# Fitting an antibody to glutaredoxin

A tryptophan on a surface loop is the landmark of this site on glutaredoxin, a small redox protein from Enterobacterales. Nearby lie a short strand and helices that mix oily and polar side chains.

Target sequence: MQIFDKIKKQINNNHVILYMKGNPKNPQCGFSDRTVKIILFYKIKFTYIDVLKNPDIRKYLPKYANWPTFPQLWVNKELIGGYDILYTLHNNGQLKNILNFKNII

Starting antibody Fv: VH: QVQLQQSGPELVRPGVSVKISCKGSGHDLTRSFIHWVRQSHVKSLEWIGVIWPRFDYANYNQRFKGKATMTVDKSSSTAYLELARLTSEDSAIYYCSRRLPPGEPYTQYWGQGTTLTVSS VL: DIMLTQSPLSLPVSLGDQASISCRSSQGLTDDFGDSALEWYLQKPGQSPKLLIYKASDRASGVPDRFSGSGSGTDFILKISRVEAEDLGVYYCFQMFRMPYTFGGGTKLEIK

The predicted pose of the binder on its target:
């Protein structure tokens, strides 16, 4: 219960938040590395959480999100997806709008 | 044990429409891309299009614009492919494919295929 | 549209042989991140296509290591180091670089 409230606060308080293995300067898995590279292409501000240093989040975010894997990108309180979805959205030209929809609400 | 169950085979006359269904189990279809592909004896595999209903995104192969319409019913977890003004050239096996479901990246699930035969 | 040309169209082999299948693209398939947007599929008779390789060289989950993909730019190769009976079927390359996405014409791997 307390961990779900913590996760909810993180997502609500950070417009773009990435849950990843490692950190952007030192990603600890290939999909986290590839995901960070996509986000950095857009040169936007984002928050990250290293789930290897936060085992409660690593255990419970998959249940909270109903999404079993990392990385997870959340934008404006919505789970967008992991590497494969971001890569596809980048290639079809929609990712910039999704990352910037803060001003649409 | 993720399954995509497509509707059964169709035998239709030219000029009518058909609606092929692709029912998913276990996961919300709006969290994934749904691709439609057809396979004929003559032309092999052809990509029809992709839909991602969460963001009202759909993109069609130009050859199928006006022929094919992709939709998703969120409440029933079912994707649909409607094909209009059918001719014998539309006779093929039609597949749905669910790419990027929750799980390992590049995981794919394919329906069993729906055979469409357009008679003279 | 990006055209993918596969060769050979038919590849007869004996079990245990090495097999190589070529896919040539009419345009380069290198994305903004340096990866090749090319996939390989196997379709066995009566079955749906099954992903073998993505990004030209990365094996999908559960695909044996006798399958390897290579190439970049416009030229790509799928190799099977030791053909087994379950490897028989039609192989397709597929590009996801630019819509409309397109398949190669297929290469049938069959017993001599």
């Amino acid at each position: 219960m307390q961990i779900f409230d913590k996760i909810k606060k993180q997502i609500n308080n950070n417009h773009v938040i990435l849950y990843m293995k490692g950190n952007p300067k030192n990603p600890q898995c290939g999909f986290s590395d590839r995901t960070v590279k996509i986000i950095l292409f857009y040169k936007i501000k984002f928050t990250y959480i290293d789930v290897l240093k936060n085992p409660d989040i690593r255990k419970y975010l998959p249940k909270y999100a109903n999404w079993p894997t990392f990385p997870q990108l959340w934008v404006n309180k919505e789970l967008i997806g992991g590497y494969d979805i971001l890569y596809t959205l980048h290639n079809n030209g929609q990712l910039k709008n999704i990352l910037n929809f803060k001003n649409i609400i | 044990q993720v399954q995509l169950q497509q509707s059964g085979p169709e035998l239709v006359r030219p000029g009518v429409s058909v609606k092929i269904s692709c029912k998913g189990s276990g996961h919300d279809l709006t969290r994934s891309f749904i691709h439609w592909v057809r396979q004929s004896h003559v032309k092999s595999l052809e990509w029809i299009g992709v839909i991602w209903p969460r963001f009202d995104y759909a993109n069609y192969n130009q050859r199928f614009k006006g022929k094919a319409t992709m939709t998703v019913d969120k409440s029933s977890s079912t994707a649909y492919l409607e094909l209009a003004r059918l001719t014998s050239e539309d006779s093929a096996i039609y597949y749905c494919s669910r790419r990027l479901p929750p799980g390992e990246p590049y995981t794919q699930y394919w329906g069993q295929g729906t055979t469409l035969t357009v008679s003279s | 549209d990006i055209m993918l040309t596969q060769s050979p169209l038919s590849l007869p082999v004996s079990l245990g042989d090495q097999a190589s299948i070529s896919c040539r693209s009419s345009q380069g398939l290198t994305d903004d991140f340096g990866d090749s947007a090319l996939e390989w599929y196997l379709q066995k008779p009566g079955q749906s296509p099954k992903l073998l390789i993505y990004k030209a060289s990365d094996r999908a989950s559960g695909v044996p290591d006798r399958f390897s993909g290579s190439g970049s730019g416009t030229d790509f190769i799928l190799k099977i180091s030791r053909v087994e009976a379950e490897d028989l079927g039609v192989y397709y390359c597929f590009q996801m670089f630019r819509m409309p996405y397109t398949f190669g014409g297929g290469t049938k791997l069959e017993i001599k």

Nothing here is measured: every structure and every effect on binding is predicted. Binder residues always carry VH or VL, and unprefixed residues belong to the target. Numbering runs sequentially along each chain rather than following an antibody scheme.

## The helical face and the neighbouring strand

Design 1 makes VH D56G + VH Y57V + VH P102E + VL D32T. In CDR-H2, VH D56 has no lasting contact, while VH Y57 hydrogen-bonds to N92 and leans on Q94. VH P102 in CDR-H3 touches W67, and VL D32 in CDR-L1 meets F41 and hydrogen-bonds to H90. What is the expected effect on binding?

Result: Expected to enhance it, so this becomes the running best. The binder shifts, VH V57 reaches I105, VL T32 rests on H90, and neither VH G56 nor VH E102 has a steady partner. The new seating may be the benefit, but no single mutation can take the credit.

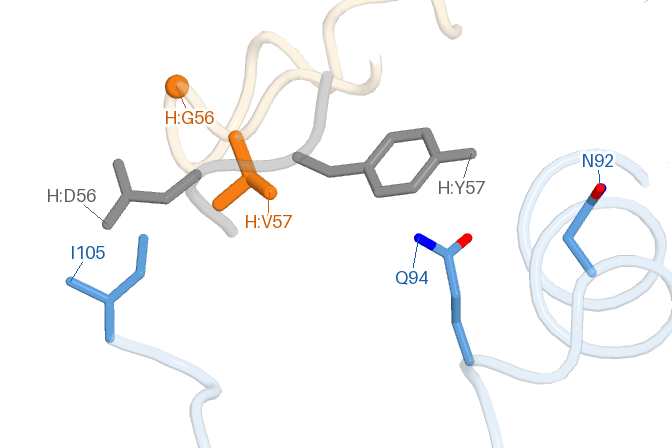
VH Y57V and VH D56G near N92, Q94 and I105, with old side chains gray, new ones orange and target residues blue. Throughout, dashed lines are the polar contacts of just the one model drawn; the text goes by what most predictions agree on, which may be fewer bonds.

Design 2 makes VH S32N + VH F33K + VH F55M + VL Y101H. In CDR-H1, VH S32 grazes D84 and VH F33 covers I85, T88 and L89. VH F55 touches I80, I104 and I105, and VL Y101 hydrogen-bonds to N92. Does the target get a stronger partner?

Result: No, a far weaker one is predicted, and the binder cannot be placed reliably. A charged lysine facing oily residues is one plausible cause.

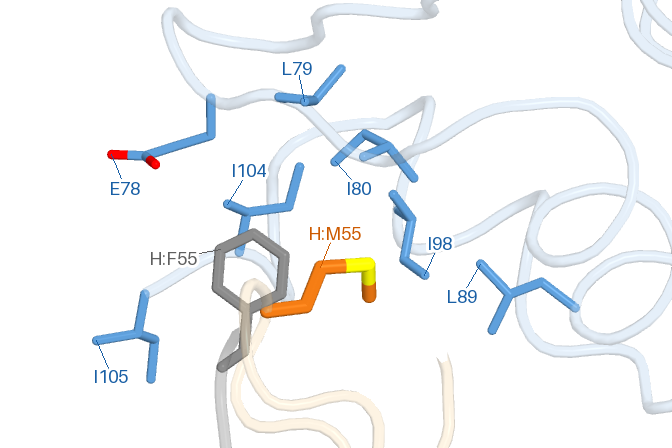
VH F55M beside I80, I98, I104 and I105.

Design 3 makes VH R99K + VL F33L. VH R99 in CDR-H3 just reaches D84, while VL F33 in CDR-L1 lies against R34, K37, I38 and Y87. What happens to binding?

Result: It likely goes down sharply. VH K99 has no lasting contact, VL L33 misses Y87, and hydrogen bonds to D84 and N92 disappear elsewhere. Leucine may be too small to bridge the helices, though either mutation could be responsible.

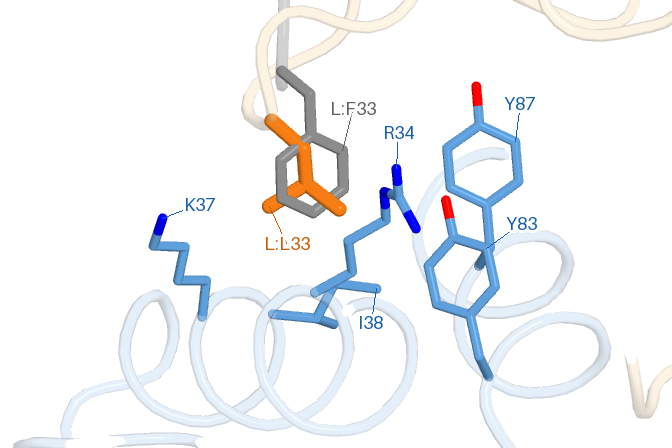
VL F33L among R34, K37, I38, Y83 and Y87.

Design 4 makes VH W52Y + VL M99V. VH W52 in CDR-H2 spreads over I80, I85, L89 and I98, and VL M99 in CDR-L3 holds N92 through packing and a backbone hydrogen bond. Is the binder likely to become stickier?

Result: Yes, it is predicted to be stickier, and both mutations are kept. VH Y52 retains I85 and hydrogen-bonds to the I80 backbone, while VL V99 only brushes N92. The binder resettles, bonding VH A58 to Q94 and VH N59 to N92. These polar links may outweigh the lost packing.

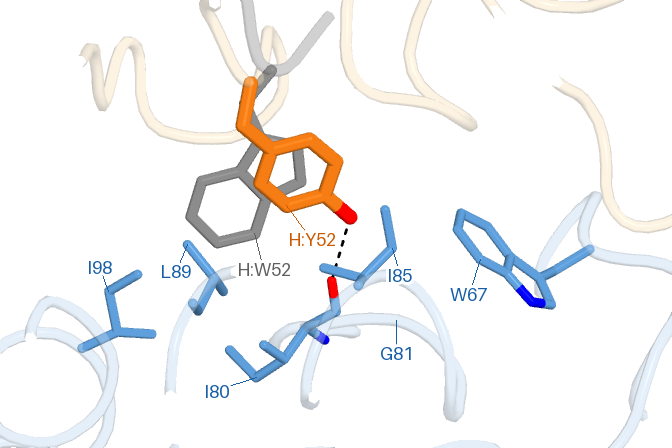
VH W52Y facing I80, I85, L89 and I98.

Design 5 makes VH F33P + VH A58S. VH F33 covers I85, T88 and L89, and the VH A58 backbone bonds to Q94. Is binding gained or reduced?

Result: Greatly reduced, by prediction. VH S58 keeps its bond, but VH P33 reaches only I85, and the bonds from VH Y52 to I80 and VH N59 to N92 break. Losing the ring seems the likelier cause, consistent with design 2.

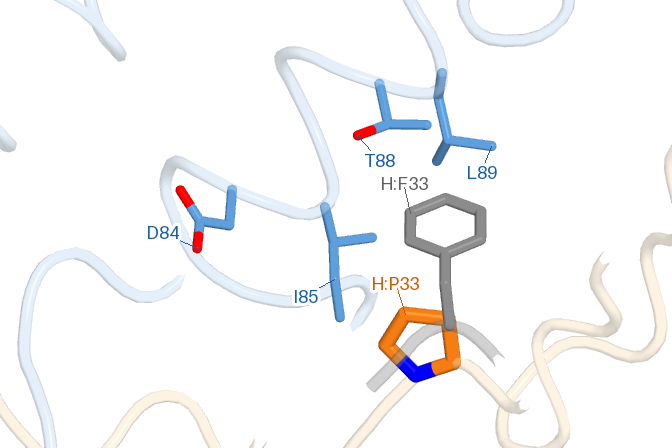
VH F33P against D84, I85, T88 and L89.

## The margins of CDR-H3 and CDR-L3

Design 6 makes VH Q108A, at a CDR-H3 position with no regular target contact. Is this a gain or a loss for binding?

Result: Seemingly a gain in the prediction, and it joins the running best. Alanine finds no partner either, so the contacts do not explain the improvement.

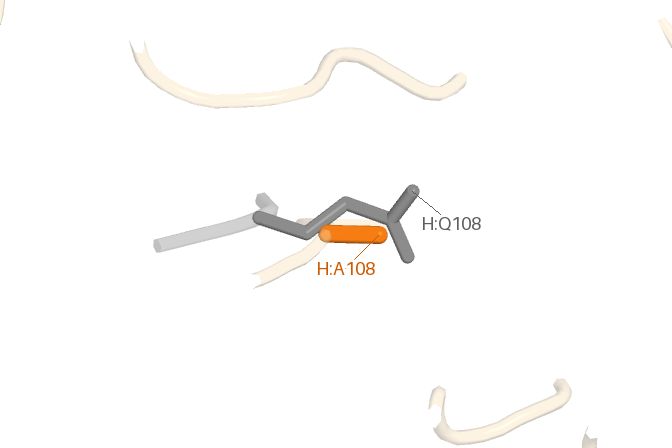
VH Q108A, with no target residue near enough to draw.

Design 7 makes VL F97W, where the old residue's backbone hydrogen-bonds to N91. What effect should we expect?

Result: Expected to have essentially none, so the running best keeps phenylalanine. Tryptophan only skims Y87 and N91, probably leaving its extra surface unused.

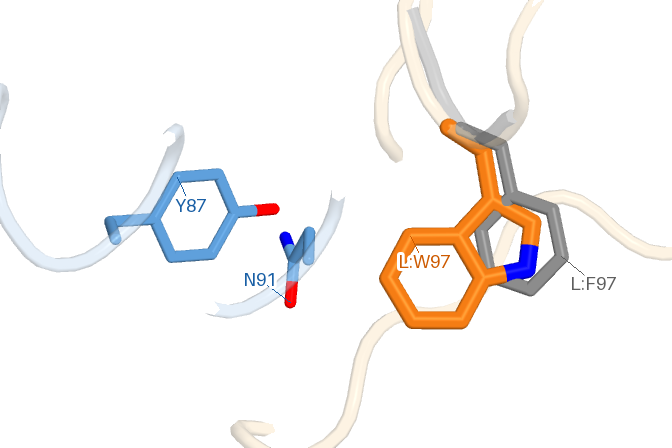
VL F97W near Y87 and N91.

## The tryptophan loop and the helices under CDR-L1

Design 8 makes VH R31K in CDR-H1, where arginine lies on W67 and P68. Is this a stronger partner than the running best?

Result: No, it is modelled as weaker. Lysine touches N66 and W67 and bonds to the N66 backbone, but leaves P68. Charge alone seems insufficient, and arginine's flat guanidinium group may suit this loop better.

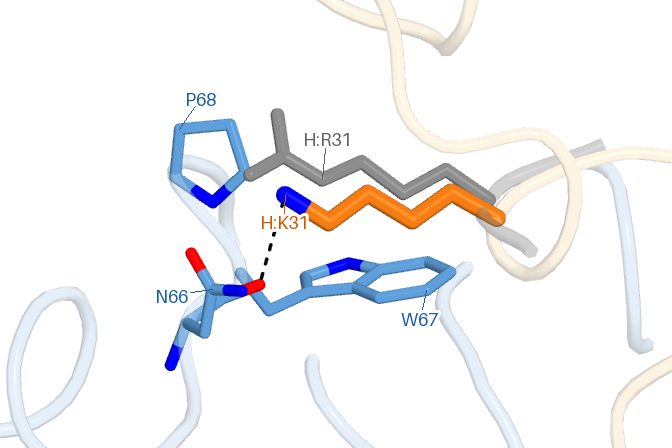
VH R31K beside N66, W67 and P68.

Design 9 makes VL F33P, replacing a ring that now spans R34, K37, I38, Y83 and Y87. Which way does binding move?

Result: It is predicted to go down. Proline retains only R34 and I38. New hydrogen bonds elsewhere apparently cannot replace the ring's reach to both tyrosines.

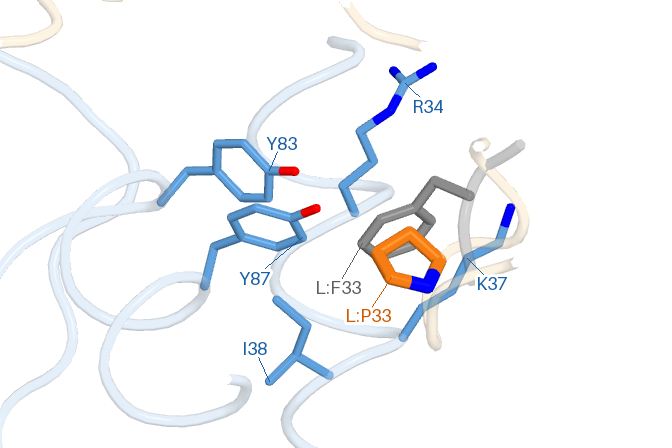
VL F33P among R34, K37, I38, Y83 and Y87.

Design 10 makes VH R31W, replacing the arginine on W67 and P68. Does a large aromatic side chain make the binder stickier?

Result: No, far less sticky by prediction. Tryptophan meets W67, L79 and I85 but abandons P68, and VH Y52 loses its bond to I80. The bulky ring may intrude on its neighbours, since VH R54 also stops packing against W67 and L79.

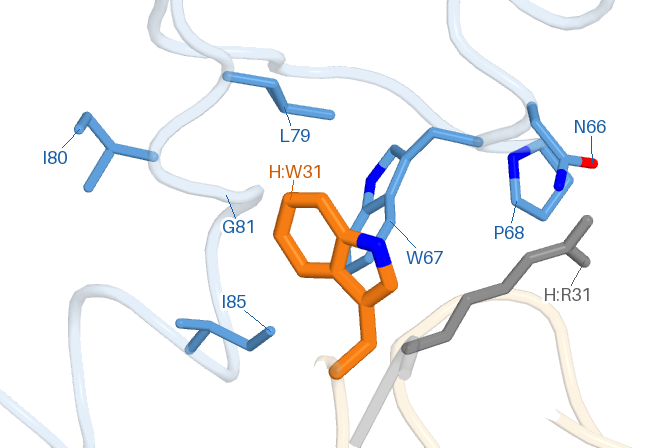
VH R31W near W67, P68, L79 and I85.

Design 11 makes VH R31F, putting a smaller ring in place of that same arginine on W67 and P68. Is binding gained or reduced?

Result: Computed binding is greatly reduced. Phenylalanine touches W67 and L79, and VH R54 again loses its packing there. The two may compete for one surface.

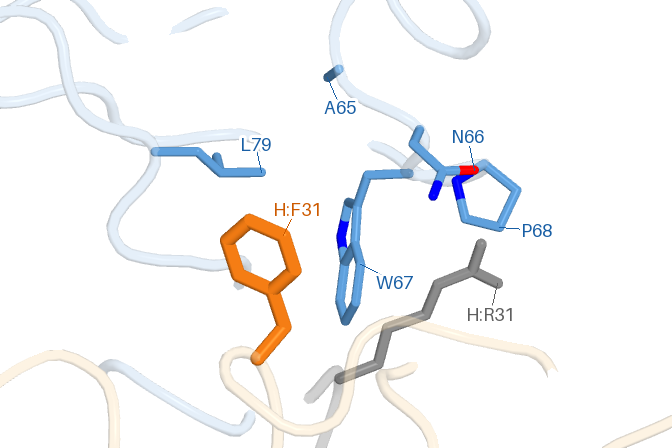
VH R31F near N66, W67, P68 and L79.

Design 12 makes VH F55W + VL F33Y + VL D35W + VL Y101S. VH F55 touches I80, VL F33 bridges the helices, VL D35 forms a salt bridge with R34, and VL Y101 bonds to N92. Is this a gain or a loss?

Result: Seemingly a large loss, with no trustworthy arrangement predicted. Adding bulk while removing two polar partners could explain it, but the effects cannot be separated.

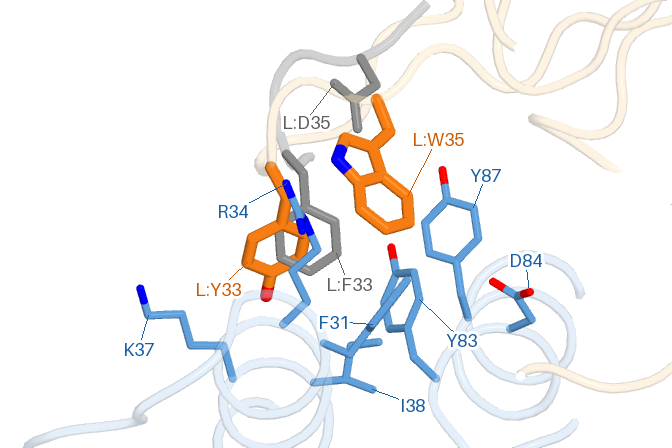
VL F33Y and VL D35W around R34, K37, I38, Y83 and Y87.

Design 13 makes VH R31L + VH R54W. Both arginines touch W67, with VH R31 also on P68 and VH R54 on L79. What is the expected effect?

Result: Expected to diminish binding greatly. Both replacements keep those partners, and VH W54 adds a bond to the L79 backbone, so local contacts explain little. Losing two positive charges, or the hold of VH V57 and VH A58 on Q94, may matter.

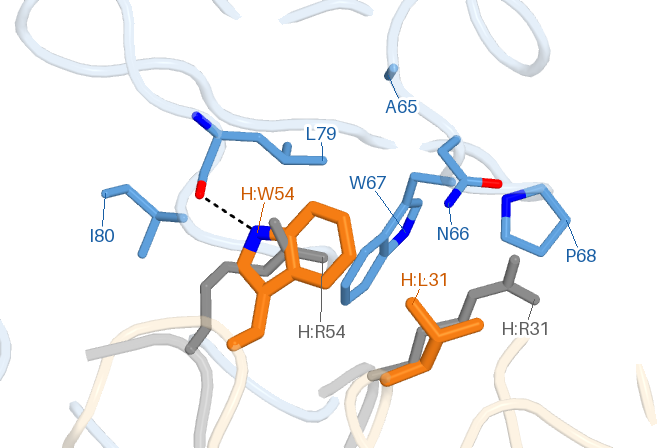
VH R54W and VH R31L around W67, P68 and L79.

Design 14 makes VH R31F + VH Y52L + VL F33Y + VL M96N. VH R31 rests on W67 and P68, VH Y52 bonds to I80, VL F33 bridges the helices, and VL M96 grazes N91. Does the target get a stronger partner?

Result: No, a much weaker one is predicted. The binder shifts, VH F31 meets W67 and L79, and VH L52 keeps I85 without bonding to I80. VL Y33 bonds to R34 and H90 but leaves Y83, while VL N96 still grazes N91. VH R31F was costly alone and may suffice to explain this.

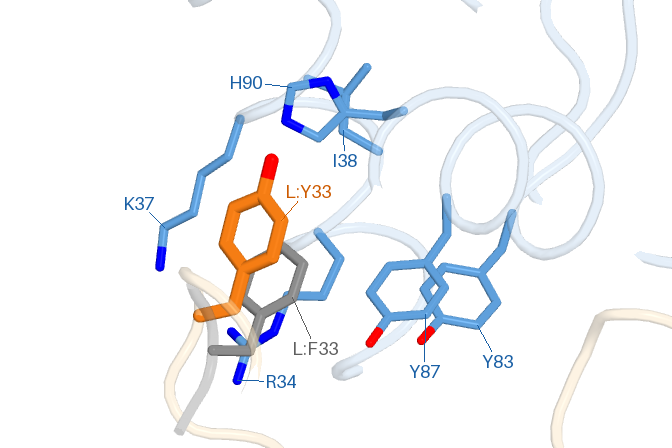
VL F33Y beside R34, Y83, Y87 and H90.

## Around Y83 and D84, and out to I80

Design 15 makes VH V57Y + VH E102R. In the running best, VH V57 touches Q94. VH E102 now sits against F31, G82 and Y83, bonding to the Y83 backbone despite the negative D84 nearby. What happens to binding?

Result: The prediction has it going down. VH Y57 touches L89 and Q94, but hydrogen bonds to Q94 and N91 vanish, and VH R102 merely brushes T69. Glutamate may suit the backbone amides at the start of this helix, although the mutation is not tested alone.

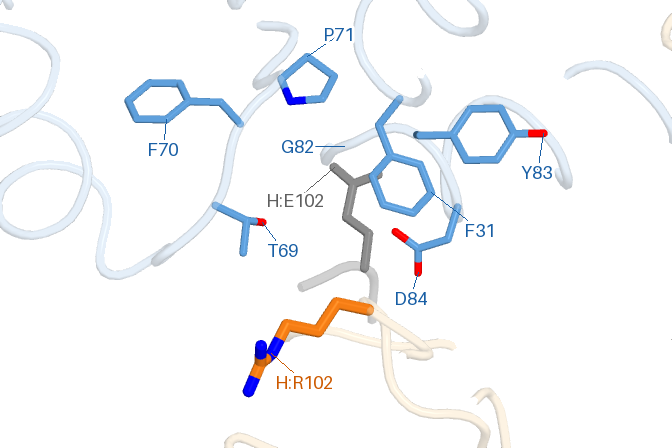
VH E102R near F31, T69, G82, Y83 and D84.

Design 16 makes VH P101T in CDR-H3, where proline lightly touches D84. Is the binder likely to be stickier?

Result: No, it is modelled as less sticky. Threonine packs against D84 and hydrogen-bonds to it, and VH E102 gains a bond to T69. Added contacts do not explain a loss; perhaps proline's rigidity helps shape the loop.

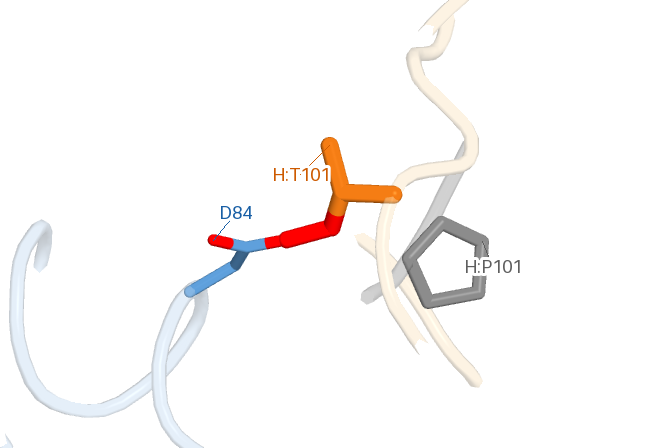
VH P101T next to D84.

Design 17 makes VH R31F + VL F33N, replacing the arginine on W67 and P68 and the ring that bridges the helices. Is binding gained or reduced?

Result: Predicted binding is sharply reduced. The binder shifts, with VH F31 on W67 and I85 and VL N33 left with just a hydrogen bond to Y83. This fits the earlier losses at both positions.

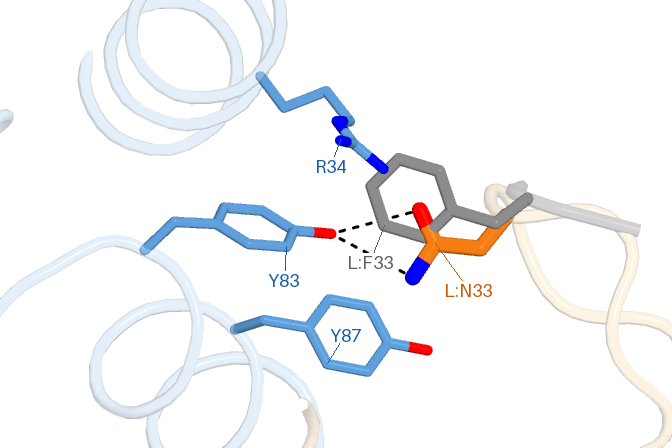
VL F33N near R34, Y83 and Y87, with the old binder overlaid on the new pose.

Design 18 makes VH F55L + VL A37I. VH F55 rests on I80, and VL A37 in CDR-L1 has no lasting contact. Would you call this a gain or a loss?

Result: Seemingly a gain in computed binding, and both mutations are kept. VH L55 still covers I80 and VL I37 just reaches Y87, although VH N59 loses a bond to Q94. A snugger fit is possible, but the contacts offer no clear explanation.

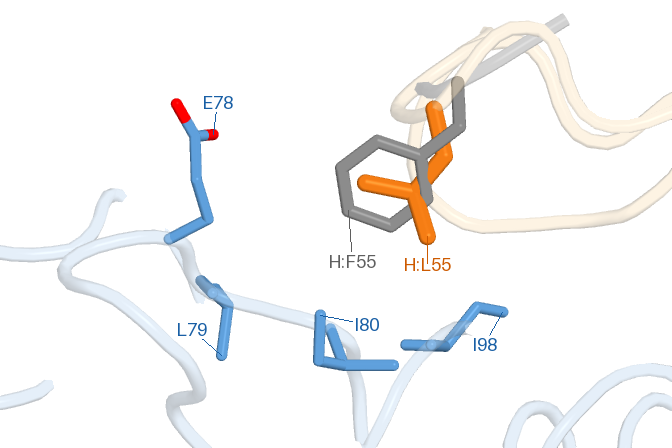
VH F55L beside E78, L79, I80 and I98.

## The whole interface

Design 18 is the best overall, predicted to bind far better than the start and with a confidently modelled interface. It carries VH W52Y + VH F55L + VH D56G + VH Y57V + VH P102E + VH Q108A + VL D32T + VL A37I + VL M99V.

Final sequence: VH: QVQLQQSGPELVRPGVSVKISCKGSGHDLTRSFIHWVRQSHVKSLEWIGVIYPRLGVANYNQRFKGKATMTVDKSSSTAYLELARLTSEDSAIYYCSRRLPEGEPYTAYWGQGTTLTVSS VL: DIMLTQSPLSLPVSLGDQASISCRSSQGLTDTFGDSILEWYLQKPGQSPKLLIYKASDRASGVPDRFSGSGSGTDFILKISRVEAEDLGVYYCFQMFRVPYTFGGGTKLEIK

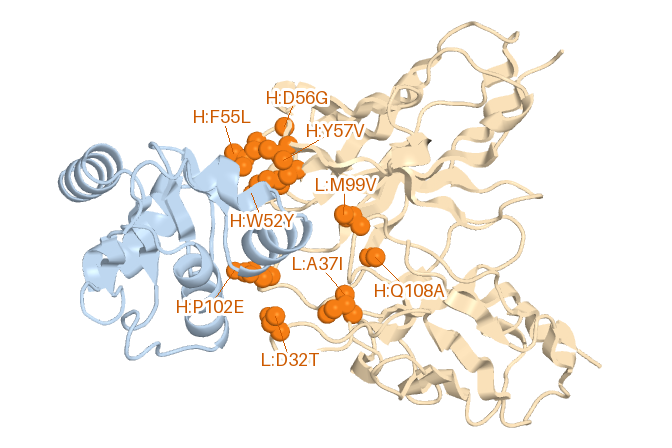
The final complex, with the target pale blue, the binder pale orange and side chains changed from the start as orange spheres.

What, then, does this target want? The predictions most directly favor arginine at VH 31 against W67 and P68, phenylalanine at VL 33 spanning the helices from R34 to Y87, and proline at VH 101. Away from the contacts, they prefer alanine to glutamine at VH 108.

With less certainty, because these positions changed only alongside others, they favor phenylalanine at VH 33 over I85, T88 and L89, tyrosine at VH 52 bonding to the I80 backbone, arginine at VH 54, leucine at VH 55, and glutamate at VH 102 facing the backbone of Y83 and D84. Polar links complete the modelled interface, including VL D35 to R34, VL D31 to Y87 and VL Y101 to N92.

They argue against aromatic rings at VH 31, against giving up the ring at position 33 of either chain, and against counting on an extra hydrogen bond to repay lost packing or loop rigidity.